# Editing a nanobody against a RelE/StbE family toxin

The target is a type II toxin-antitoxin system mRNA interferase toxin of the RelE/StbE family, from Candidatus Shapirobacteria.

Target sequence: MKVIFDTKFRKIIKKRFPKSSMVRYQFTNRLKMFIDDPKNDVLKCHKLTGKMAGLNAMSVNGDVRAIYYMKCEDVACFIDIGTHNQVYGK

Starting nanobody, numbered sequentially along the chain: QVQLQESGGGLVQAGGSLRLSCAASGSVDDILFMGWYRQAPGKQREFVAISIEGSTQYAGSVKGRFTISRDNAKNTVYLQMNSLEPEDTAVYYCNVYSLDGQYWGQGTQVTVSA

Folding the sequences together gives this model.
């Protein structure tokens, strides 16, 4: 799996989860797992519904989720990251 | 933008050792992980090793012989290659995965003679 990051994602992750924060390290480790195999059970990757149809969620930790869409079969584009309330409560 | 400077390649006899290094500069705060790939003549580029904060991964063919390490203060990754075999002969490429893209070094030749 190849991964790209939307410009909005880059701003959000730097603002919400600074370099050397625990969540930044957790995201980096989960991202490597996703690149290797997005079906890894730890990631809990799943399609979203309703207003977020066409998007997917990857688990970063118990509360934090990363949101992506499939640009093509082997390319994922990450667009948002945050706590459950930050990403779903919009 | 990330710039990569690779060094440490060369010619060595079988059973010998080499240490590769790759120093990153520029937008280094956006780097997520760093690693090494290699490409032998007529073959596809293959994974060798990767350093992620708190963990490392290796290709099966190099486990126990190669060690990756990282100096975060210098944004530098190292590949210590021991017990080298002629099959390790390849161009070795530094790879950096960053928020603004994936970057590759120009490559450094490693040649292992019998």
């Amino acid at each position: 799996m190849k991964v790209i990051f939307d410009t909005k994602f880059r701003k959000i992750i730097k603002k919400r989860f600074p370099k050397s924060s625990m969540v930044r390290y957790q995201f980096t480790n989960r991202l490597k797992m996703f690149i290797d195999d997005p079906k890894n059970d730890v990631l809990k990757c799943h399609k979203l519904t309703g207003k977020m149809a066409g998007l997917n969620a990857m688990s970063v930790n118990g509360d934090v989720r990363a949101i992506y869409y499939m640009k093509c079969e082997d390319v994922a584009c990450f667009i948002d990251i945050g706590t459950h309330n930050q990403v779903y409560g919009k | 933008q990330v710039q990569l400077q690779e060094s440490g390649g060369g010619l060595v006899q079988a059973g010998g050792s080499l240490r590769l290094s790759c120093a990153a500069s520029g937008s280094v705060d956006d780097i997520l992980f760093m690693g090494w790939y290699r490409q032998a003549p007529g073959k596809q580029r293959e994974f060798v090793a990767i350093s992620i904060e708190g963990s490392t991964q290796y290709a099966g063919s190099v486990k126990g012989r190669f060690t990756i390490s990282r100096d975060n203060a210098k944004n530098t990754v190292y590949l210590q290659m021991n017990s080298l075999e002629p099959e390790d002969t390849a161009v070795y490429y530094c790879n950096v995965y960053s928020l603004d893209g994936q970057y590759w070094g120009q490559g450094t030749q490693v040649t292992v003679s019998a």

All structures and binding outcomes here are computed predictions, and none comes from an experiment.

## Tyr97Ser

Q: The starting nanobody is the first baseline. Its CDR3 residue Tyr97 hydrogen-bonds to the backbone of target Val3 and rests against target Ile35. What does serine do here?

A: Predicted affinity decreases, so tyrosine stays. Ser97 loses the hydrogen bond and only grazes Ile35, probably because it is too short to span the gap.

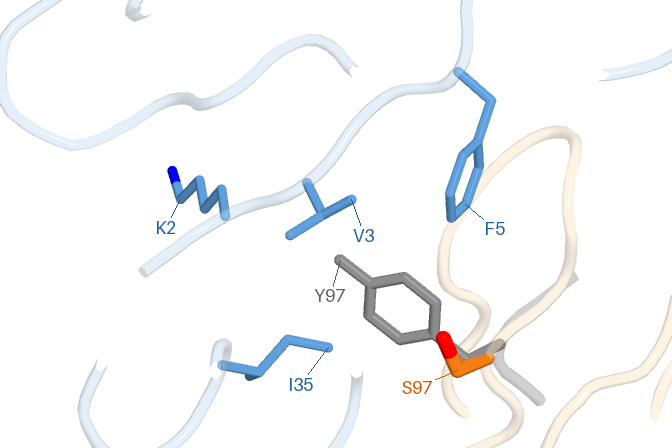
Tyr97Ser beside target Lys2, Val3, Phe5 and Ile35, with the old side chain gray, the new one orange and target residues blue. Dashes in these pictures mark polar contacts in a single prediction; some don't hold up in repeat predictions, and the text doesn't count them.

## Leu32Trp

Q: Leu32 in CDR1 lies against target Phe5. How does tryptophan compare?

A: Predicted binding is greatly reduced, and leucine is kept. The variant has no reliable placement on the target. The double ring may be too bulky for this hydrophobic site.

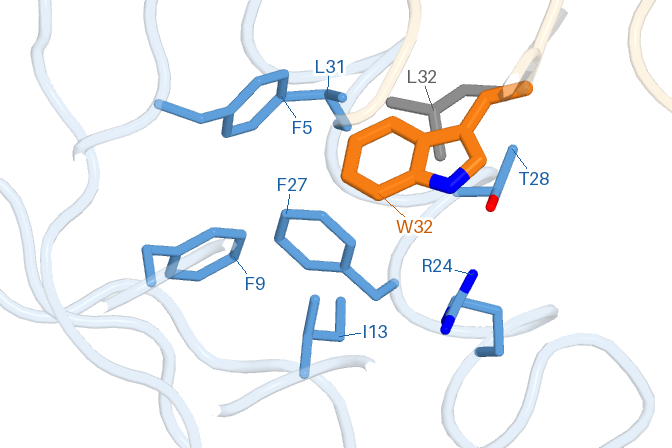
Leu32Trp among target Phe5, Phe27, Thr28 and Leu31.

## Ile52Met/Ser98Gly/Leu99Ile

Q: Ile52 in CDR2 contacts target Thr28, Asn29 and Lys32. In CDR3, Ser98 brushes target Phe5, while Leu99 nestles against target Phe5, Arg10 and Ile13. What happens when they become methionine, glycine and isoleucine?

A: The variant is much less likely to bind, by the model, and is dropped. Met52 retains only Lys32, Ile99 retains only Arg10, and Gly98 still brushes Phe5. Thinner packing in both loops is a likely cause, though no single edit can be blamed.

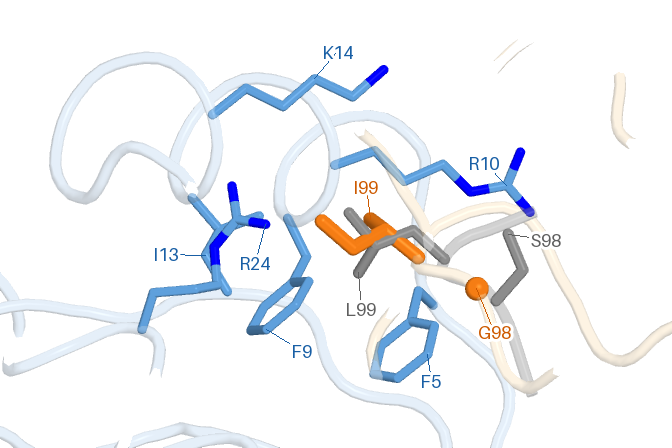
Leu99Ile and Ser98Gly near target Phe5, Phe9, Arg10 and Ile13.

## Asp100Gln

Q: Asp100 in CDR3 makes only glancing contact with target Arg10. What is the effect of neutral glutamine?

A: Predicted binding is essentially unchanged, and the baseline keeps aspartate. Gln100 touches Arg10 just as lightly, suggesting that the original charge contributes little.

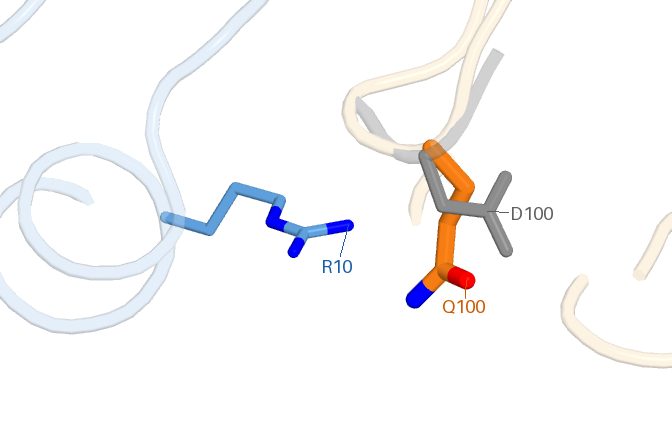
Asp100Gln beside target Arg10.

## Leu99Pro

Q: How does the nanobody respond to proline in place of its Leu99, which meets target Phe5, Arg10 and Ile13?

A: Predicted affinity decreases sharply, so leucine remains. No dependable bound structure emerges. Proline has less reach and constrains the backbone, so it may both remove hydrophobic packing and distort CDR3.

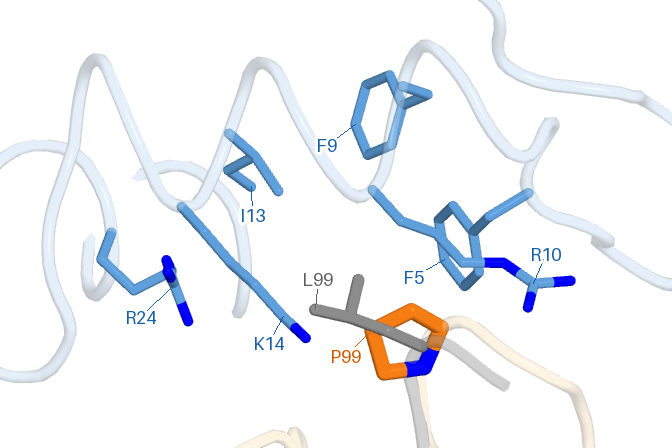
Leu99Pro overlaid on the baseline's pose, near target Phe5, Arg10 and Ile13.

## Tyr97Trp

Q: Nanobody Tyr97 reaches target Ile35 and the backbone of target Val3. What follows from exchanging it for another aromatic residue, tryptophan?

A: The edit is predicted to be harmful and is not kept. Trp97 still leans on Ile35 but makes no hydrogen bond to Val3. Tyrosine's shape and hydroxyl seem to suit this spot better than a broader ring.

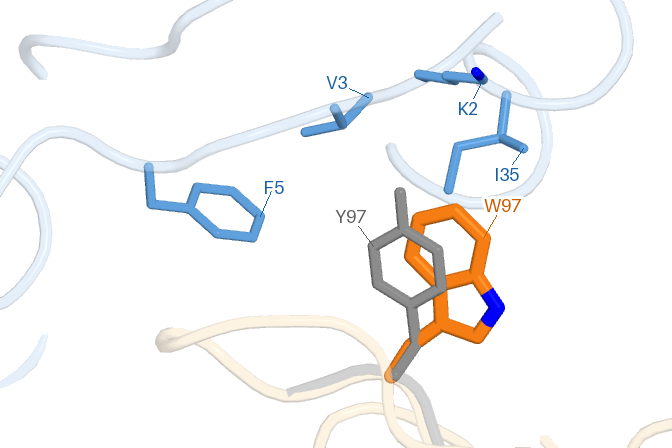
Tyr97Trp with target Lys2, Val3, Phe5 and Ile35.

## Gln57Glu

Q: Gln57 in CDR2 sits just within reach of target Lys32 and Asp36. What does glutamate's negative charge do?

A: Predicted affinity stays about level, and glutamine is retained. Glu57 forms a salt bridge with Lys32 but also lies near the negative Asp36, so attraction and repulsion plausibly cancel.

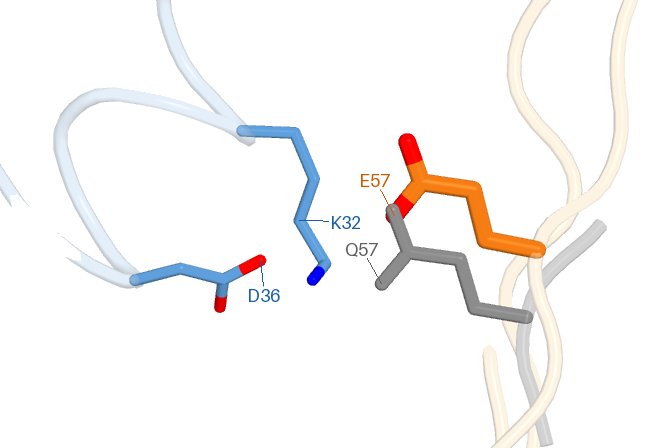
Gln57Glu beside target Lys32 and Asp36.

## Phe33Glu/Tyr97Pro/Asp100Asn

Q: Phe33 in CDR1 covers target Lys32 and Ile35. In CDR3, Tyr97 engages target Val3 and Ile35, and Asp100 skims target Arg10. How do glutamate, proline and asparagine fare in their places?

A: Predicted binding is severely reduced, and the baseline stands. The model cannot place the variant with confidence. Losing both aromatic rings around Ile35 is a plausible cause, but the edits' effects cannot be separated.

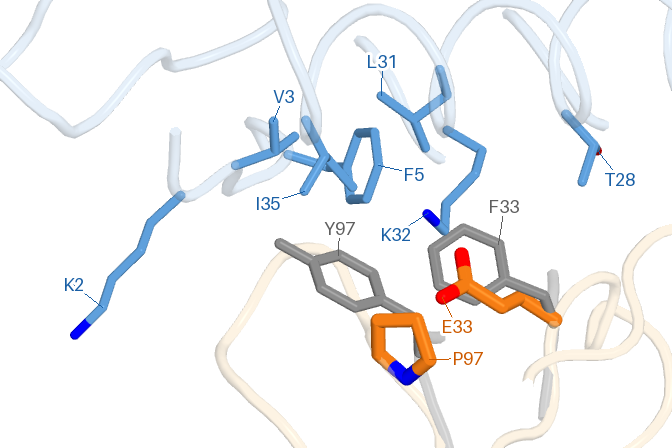
Phe33Glu and Tyr97Pro overlaid on the baseline's pose, near target Val3, Lys32 and Ile35.

## Glu53Asn

Q: Glu53 in CDR2 has marginal contact with Tyr25 and Asn29 on a target helix. What happens with the shorter, neutral asparagine?

A: Predicted affinity increases, and this variant becomes the baseline. Asn53 hydrogen-bonds to Asn29 and the Tyr25 backbone, and fits against target Tyr25 and Thr28. Nanobody Ile52 gives up its contact with Asn29. An amide can donate hydrogen bonds as well as accept them, which probably suits this uncharged patch better than a carboxylate.

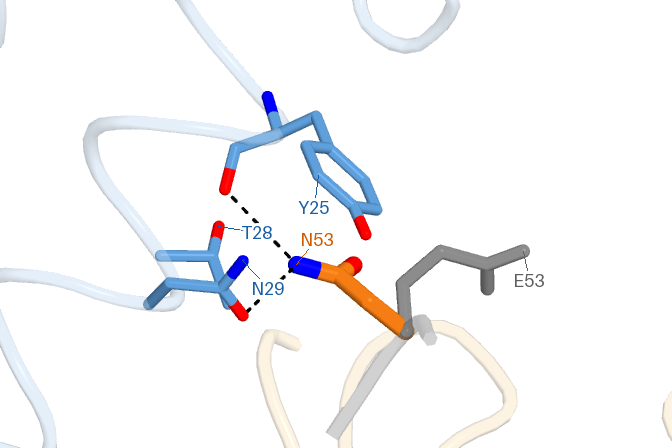
Glu53Asn with target Tyr25, Thr28 and Asn29.

## Tyr97Trp with Asn53 in place

Q: In this baseline, nanobody Tyr97 has steady contact only with target Ile35. How does tryptophan compare in this setting?

A: Predicted binding is again reduced, so tyrosine stays. Trp97 keeps the Ile35 contact, and nanobody Phe33 even gains packing with target Thr28 and Leu31. The contacts do not explain the result, which cautions against blaming tryptophan's earlier showing solely on a lost hydrogen bond.

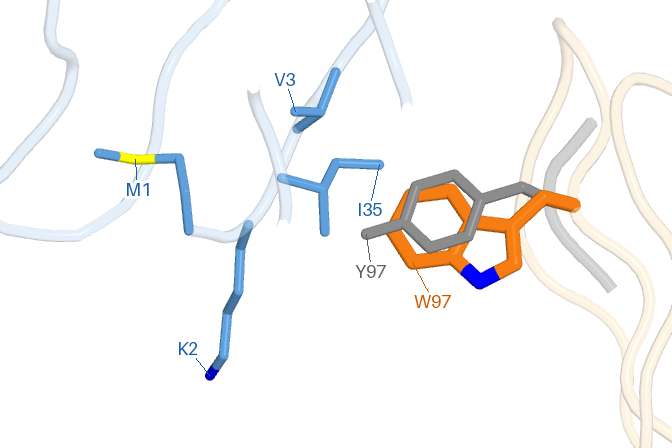
Tyr97Trp near target Met1, Lys2, Val3 and Ile35.

## Phe33Trp

Q: Phe33 in CDR1 now rests on target Lys32 alone. What does tryptophan change?

A: The variant is more likely to bind, by the model, and Trp33 joins Asn53 in the baseline. The new ring spreads over target Thr28, Leu31, Lys32 and Ile35. It probably helps by burying more of the helix's nonpolar surface, including the hydrocarbon stem of the lysine.

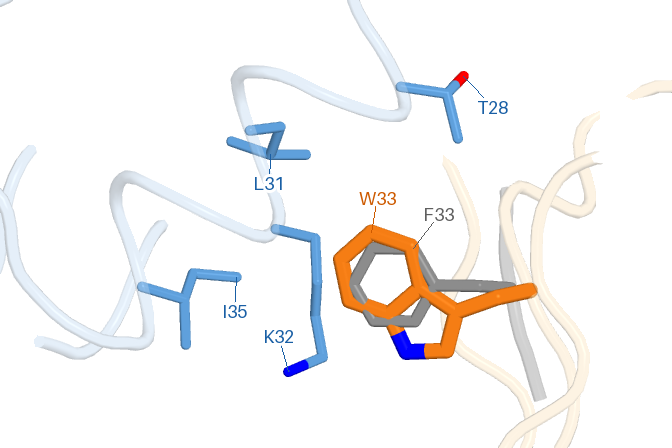
Phe33Trp against target Thr28, Leu31, Lys32 and Ile35.

## Gln102Gly

Q: Gln102 in CDR3 has no consistent contact with the target. What comes of replacing it with glycine?

A: Predicted affinity decreases, and the baseline is unaltered. Gly102 makes no lasting contact either. Over in CDR1, Leu32 loses its packing with target Phe5, and Asp29 trades its salt bridge to target Lys19 for a backbone hydrogen bond. Glycine's flexibility may shift how the loops sit in this design, though the link is indirect.

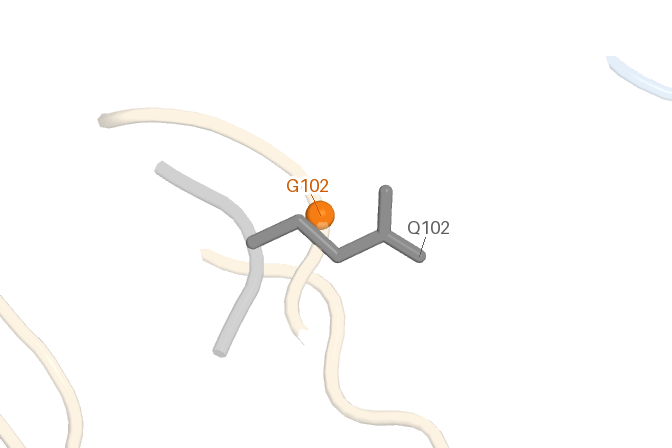
Gln102Gly, with no target residue near enough to be drawn.

## Ser98Thr

Q: Ser98 in CDR3 scarcely reaches target Phe5. What is the effect of threonine's extra methyl group?

A: The edit is predicted to be harmless but brings no clear gain, so serine stays. Thr98 is just as peripheral to Phe5, and the methyl apparently finds little to pack against.

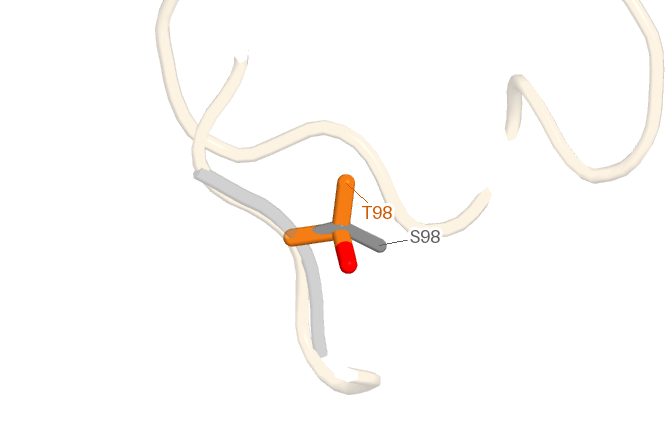
Ser98Thr, with no target residue close enough to show.

## Leu32Phe/Asp100Ala/Gln102Gly

Q: On the nanobody, Leu32 contacts target Phe5, Asp100 grazes target Arg10, and Gln102 has no steady partner. What results from phenylalanine, alanine and glycine at these positions?

A: Predicted binding is improved, and all three edits enter the baseline. Phe32 settles among target Phe5, Phe27, Thr28 and Leu31, while Ala100 and Gly102 only brush target Arg10 and Val3, respectively.

Other CDR1 contacts shift too. Asp29 swaps its salt bridge with target Lys19 for bridges to Arg10 and Lys14, Asp30 moves from target Lys14 to Arg24, and Trp33 loses target Thr28. Phenylalanine plausibly fills a hydrophobic site that tryptophan overfills, but this variant does not isolate its effect. Gln102Gly, predicted to be harmful alone, may be either tolerated or outweighed here.

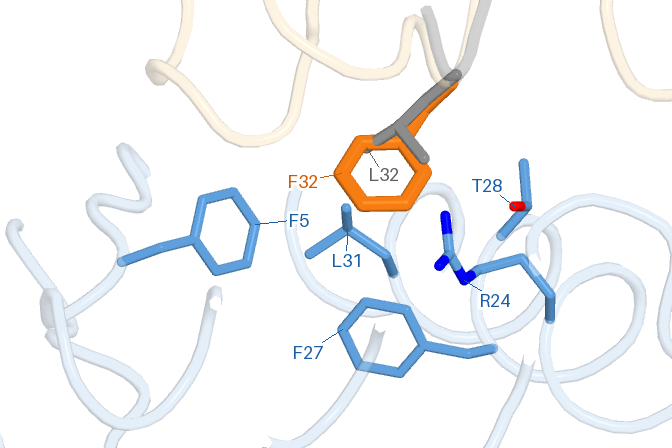
Leu32Phe among target Phe5, Arg24, Phe27, Thr28 and Leu31.

## Phe32Arg/Ile52Leu/Ser98Asn

Q: Nanobody Phe32 sits among target Phe5, Phe27, Thr28 and Leu31. Ile52 in CDR2 meets target Thr28 and Lys32, and Ser98 in CDR3 skims Phe5. How do arginine, leucine and asparagine compare?

A: By the model, binding becomes far less likely, and the variant is discarded. Its position on the target is uncertain. Putting arginine's charge into a largely hydrophobic site is a likely cost, although the other edits may contribute.

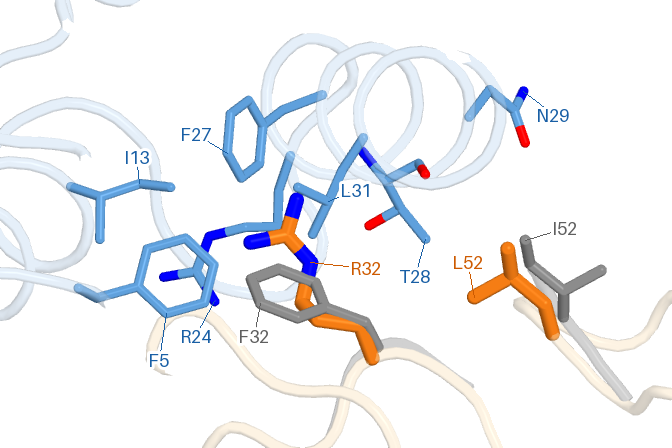
Phe32Arg and Ile52Leu overlaid on the baseline's pose, near target Phe5, Phe27, Thr28 and Leu31.

## Asn53Arg/Leu99Phe/Gly101Ser

Q: Asn53 in CDR2 engages target Tyr25, Thr28 and Asn29. Leu99 in CDR3 now contacts target Phe5, Phe9, Arg10, Ile13 and Lys14, with a backbone hydrogen bond to Arg10. In the same loop, Gly101 lightly touches target Val3 and Phe5. What happens with arginine, phenylalanine and serine?

A: Together the edits are predicted to be very harmful, and none is kept. There is no trustworthy complex to inspect. Arginine may be too long to reproduce asparagine's hydrogen bonds, and phenylalanine may crowd leucine's site, but neither idea is tested separately.

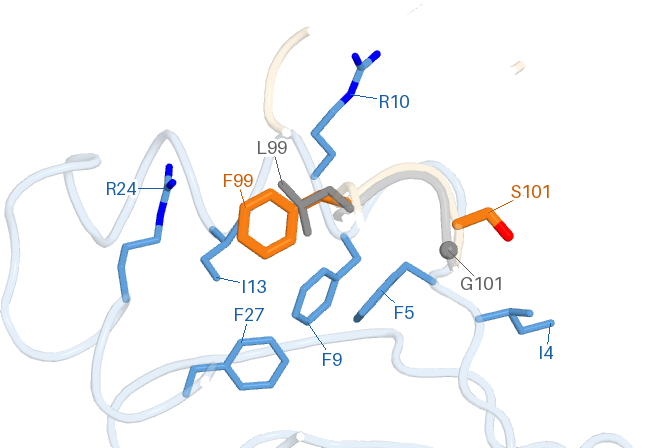
Leu99Phe and Gly101Ser near target Phe5, Phe9, Arg10 and Ile13.

## Asp30Phe

Q: Asp30 in CDR1 forms a salt bridge with target Arg24. What does phenylalanine do in its place?

A: Predicted affinity decreases, so aspartate remains. Phe30 lies against Arg24 but cannot form the salt bridge. Nanobody Asp29 also loses its bridge to target Arg10, and nanobody Leu99 loses contact with target Lys14. This basic patch appears to favor an opposite charge over a ring.

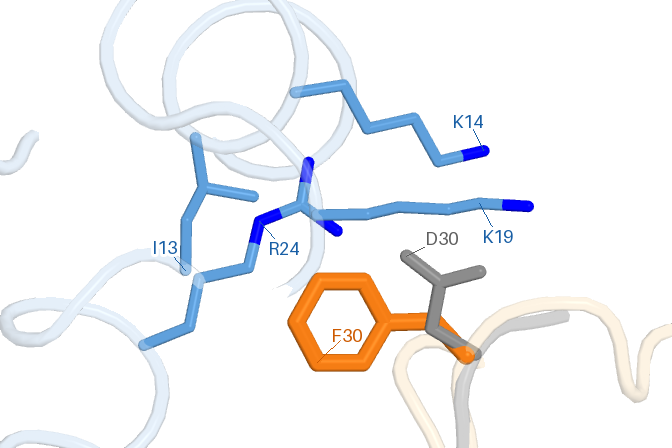
Asp30Phe with target Ile13, Lys14, Lys19 and Arg24.

## Ile52His/Leu99Thr/Ala100Trp

Q: Ile52 in CDR2 rests on target Thr28 and Lys32. In CDR3, Leu99 lies among target Phe5, Phe9, Arg10, Ile13 and Lys14, while Ala100 just reaches Arg10. How do histidine, threonine and tryptophan fare?

A: Predicted binding is strongly reduced, leaving the baseline as it is. The model finds no convincing arrangement. Smaller, more polar threonine may underfill leucine's site, though either new ring could also interfere.

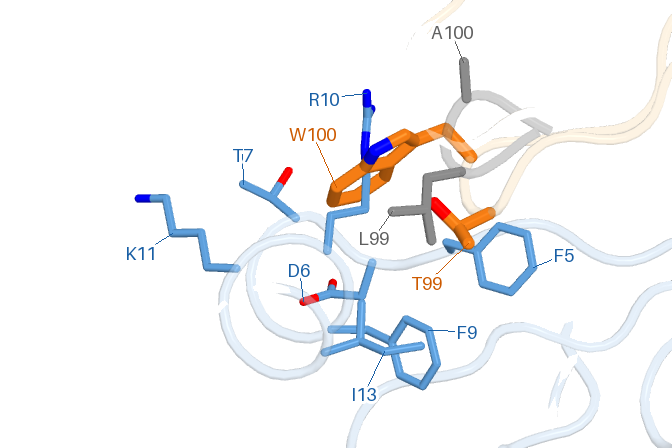
Leu99Thr and Ala100Trp overlaid on the baseline's pose, near target Phe5, Phe9, Arg10 and Ile13.

## Phe32Leu/Trp33Phe/Ala100Glu

Q: In CDR1, Phe32 contacts target Phe5, Phe27, Thr28 and Leu31, and Trp33 covers target Leu31, Lys32 and Ile35. Ala100 in CDR3 grazes target Arg10. What happens when the first two revert to their starting residues and the third becomes glutamate?

A: The variant is less likely to bind, by the model, and is not adopted. Leu32 only brushes Phe27, Thr28 and Leu31, while Phe33 keeps Lys32 and Ile35 but loses Leu31.

Glu100 packs against Arg10 and forms a salt bridge with it. However, nanobody Asp29 and Leu99 lose their polar bonds to that arginine, and Leu99 also loses target Phe9. Nanobody Asp30 gains a bridge to target Lys14, and nanobody Tyr97 gains packing with target Val3. Reduced hydrophobic packing may outweigh these gains, though each edit's share is unknown.

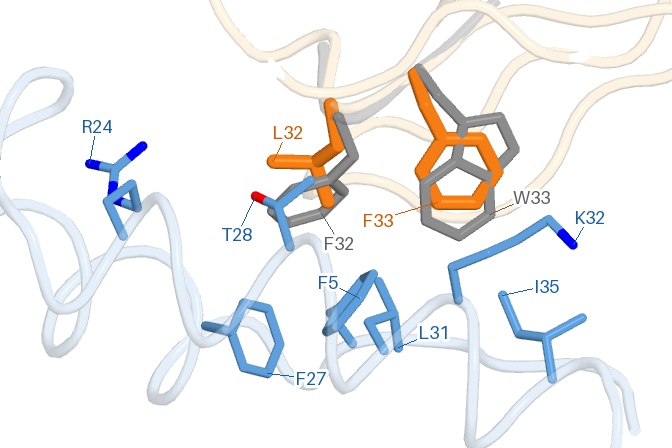
Trp33Phe and Phe32Leu near target Phe5, Phe27, Thr28, Leu31, Lys32 and Ile35.

## Leu32Phe/Phe33Trp/Glu53Asn/Asp100Ala/Gln102Gly

The best design overall carries these five edits. Its predicted binding is greatly improved over the start, and its interface is modelled with confidence.

Final sequence: QVQLQESGGGLVQAGGSLRLSCAASGSVDDIFWMGWYRQAPGKQREFVAISINGSTQYAGSVKGRFTISRDNAKNTVYLQMNSLEPEDTAVYYCNVYSLAGGYWGQGTQVTVSA

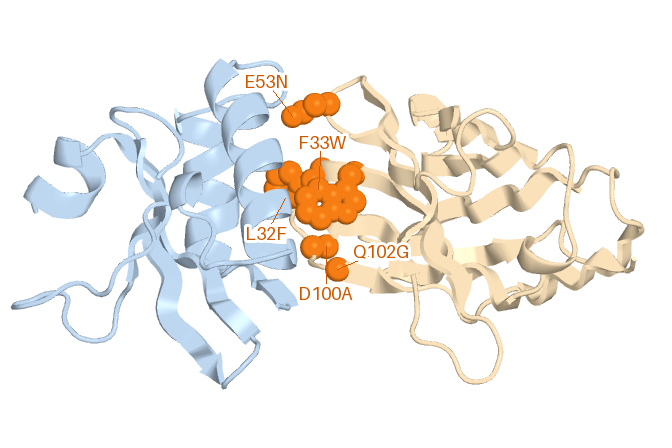
The final complex, with the target pale blue, the nanobody pale orange and side chains that differ from the start as orange spheres.

## What this target wants from a binder

The predictions favor a closely fitted hydrophobic center. Nanobody Phe32 and Leu99 share target Phe5 and extend onto the neighboring helices, while nanobody Trp33 covers target Leu31, Lys32 and Ile35. Ile50 and Ile52 in CDR2 add packing around target Lys32. At nanobody position 97, beside target Val3 and Ile35, tyrosine is preferred to both serine and tryptophan.

Around that center, the predictions favor polar groups matched to their surroundings. Acidic residues at nanobody positions 29 and 30 pair with target Arg10, Lys14 and Arg24, and a short neutral amide at position 53 suits target Tyr25 and Asn29. Of the retained edits, only Glu53Asn and Phe33Trp are individually shown to improve predicted binding.

The predictions argue against tryptophan at nanobody position 32, proline at 99 and phenylalanine at 30. Charges at 32 or 33 and other replacements for Leu99 or Ile52 also look unfavorable, although they appear only in combinations. Modest edits at 57, 98 and 100 make little predicted difference, while glycine at 102 is unfavorable when introduced alone. A new salt bridge promises little if it sits beside a like charge or displaces existing contacts.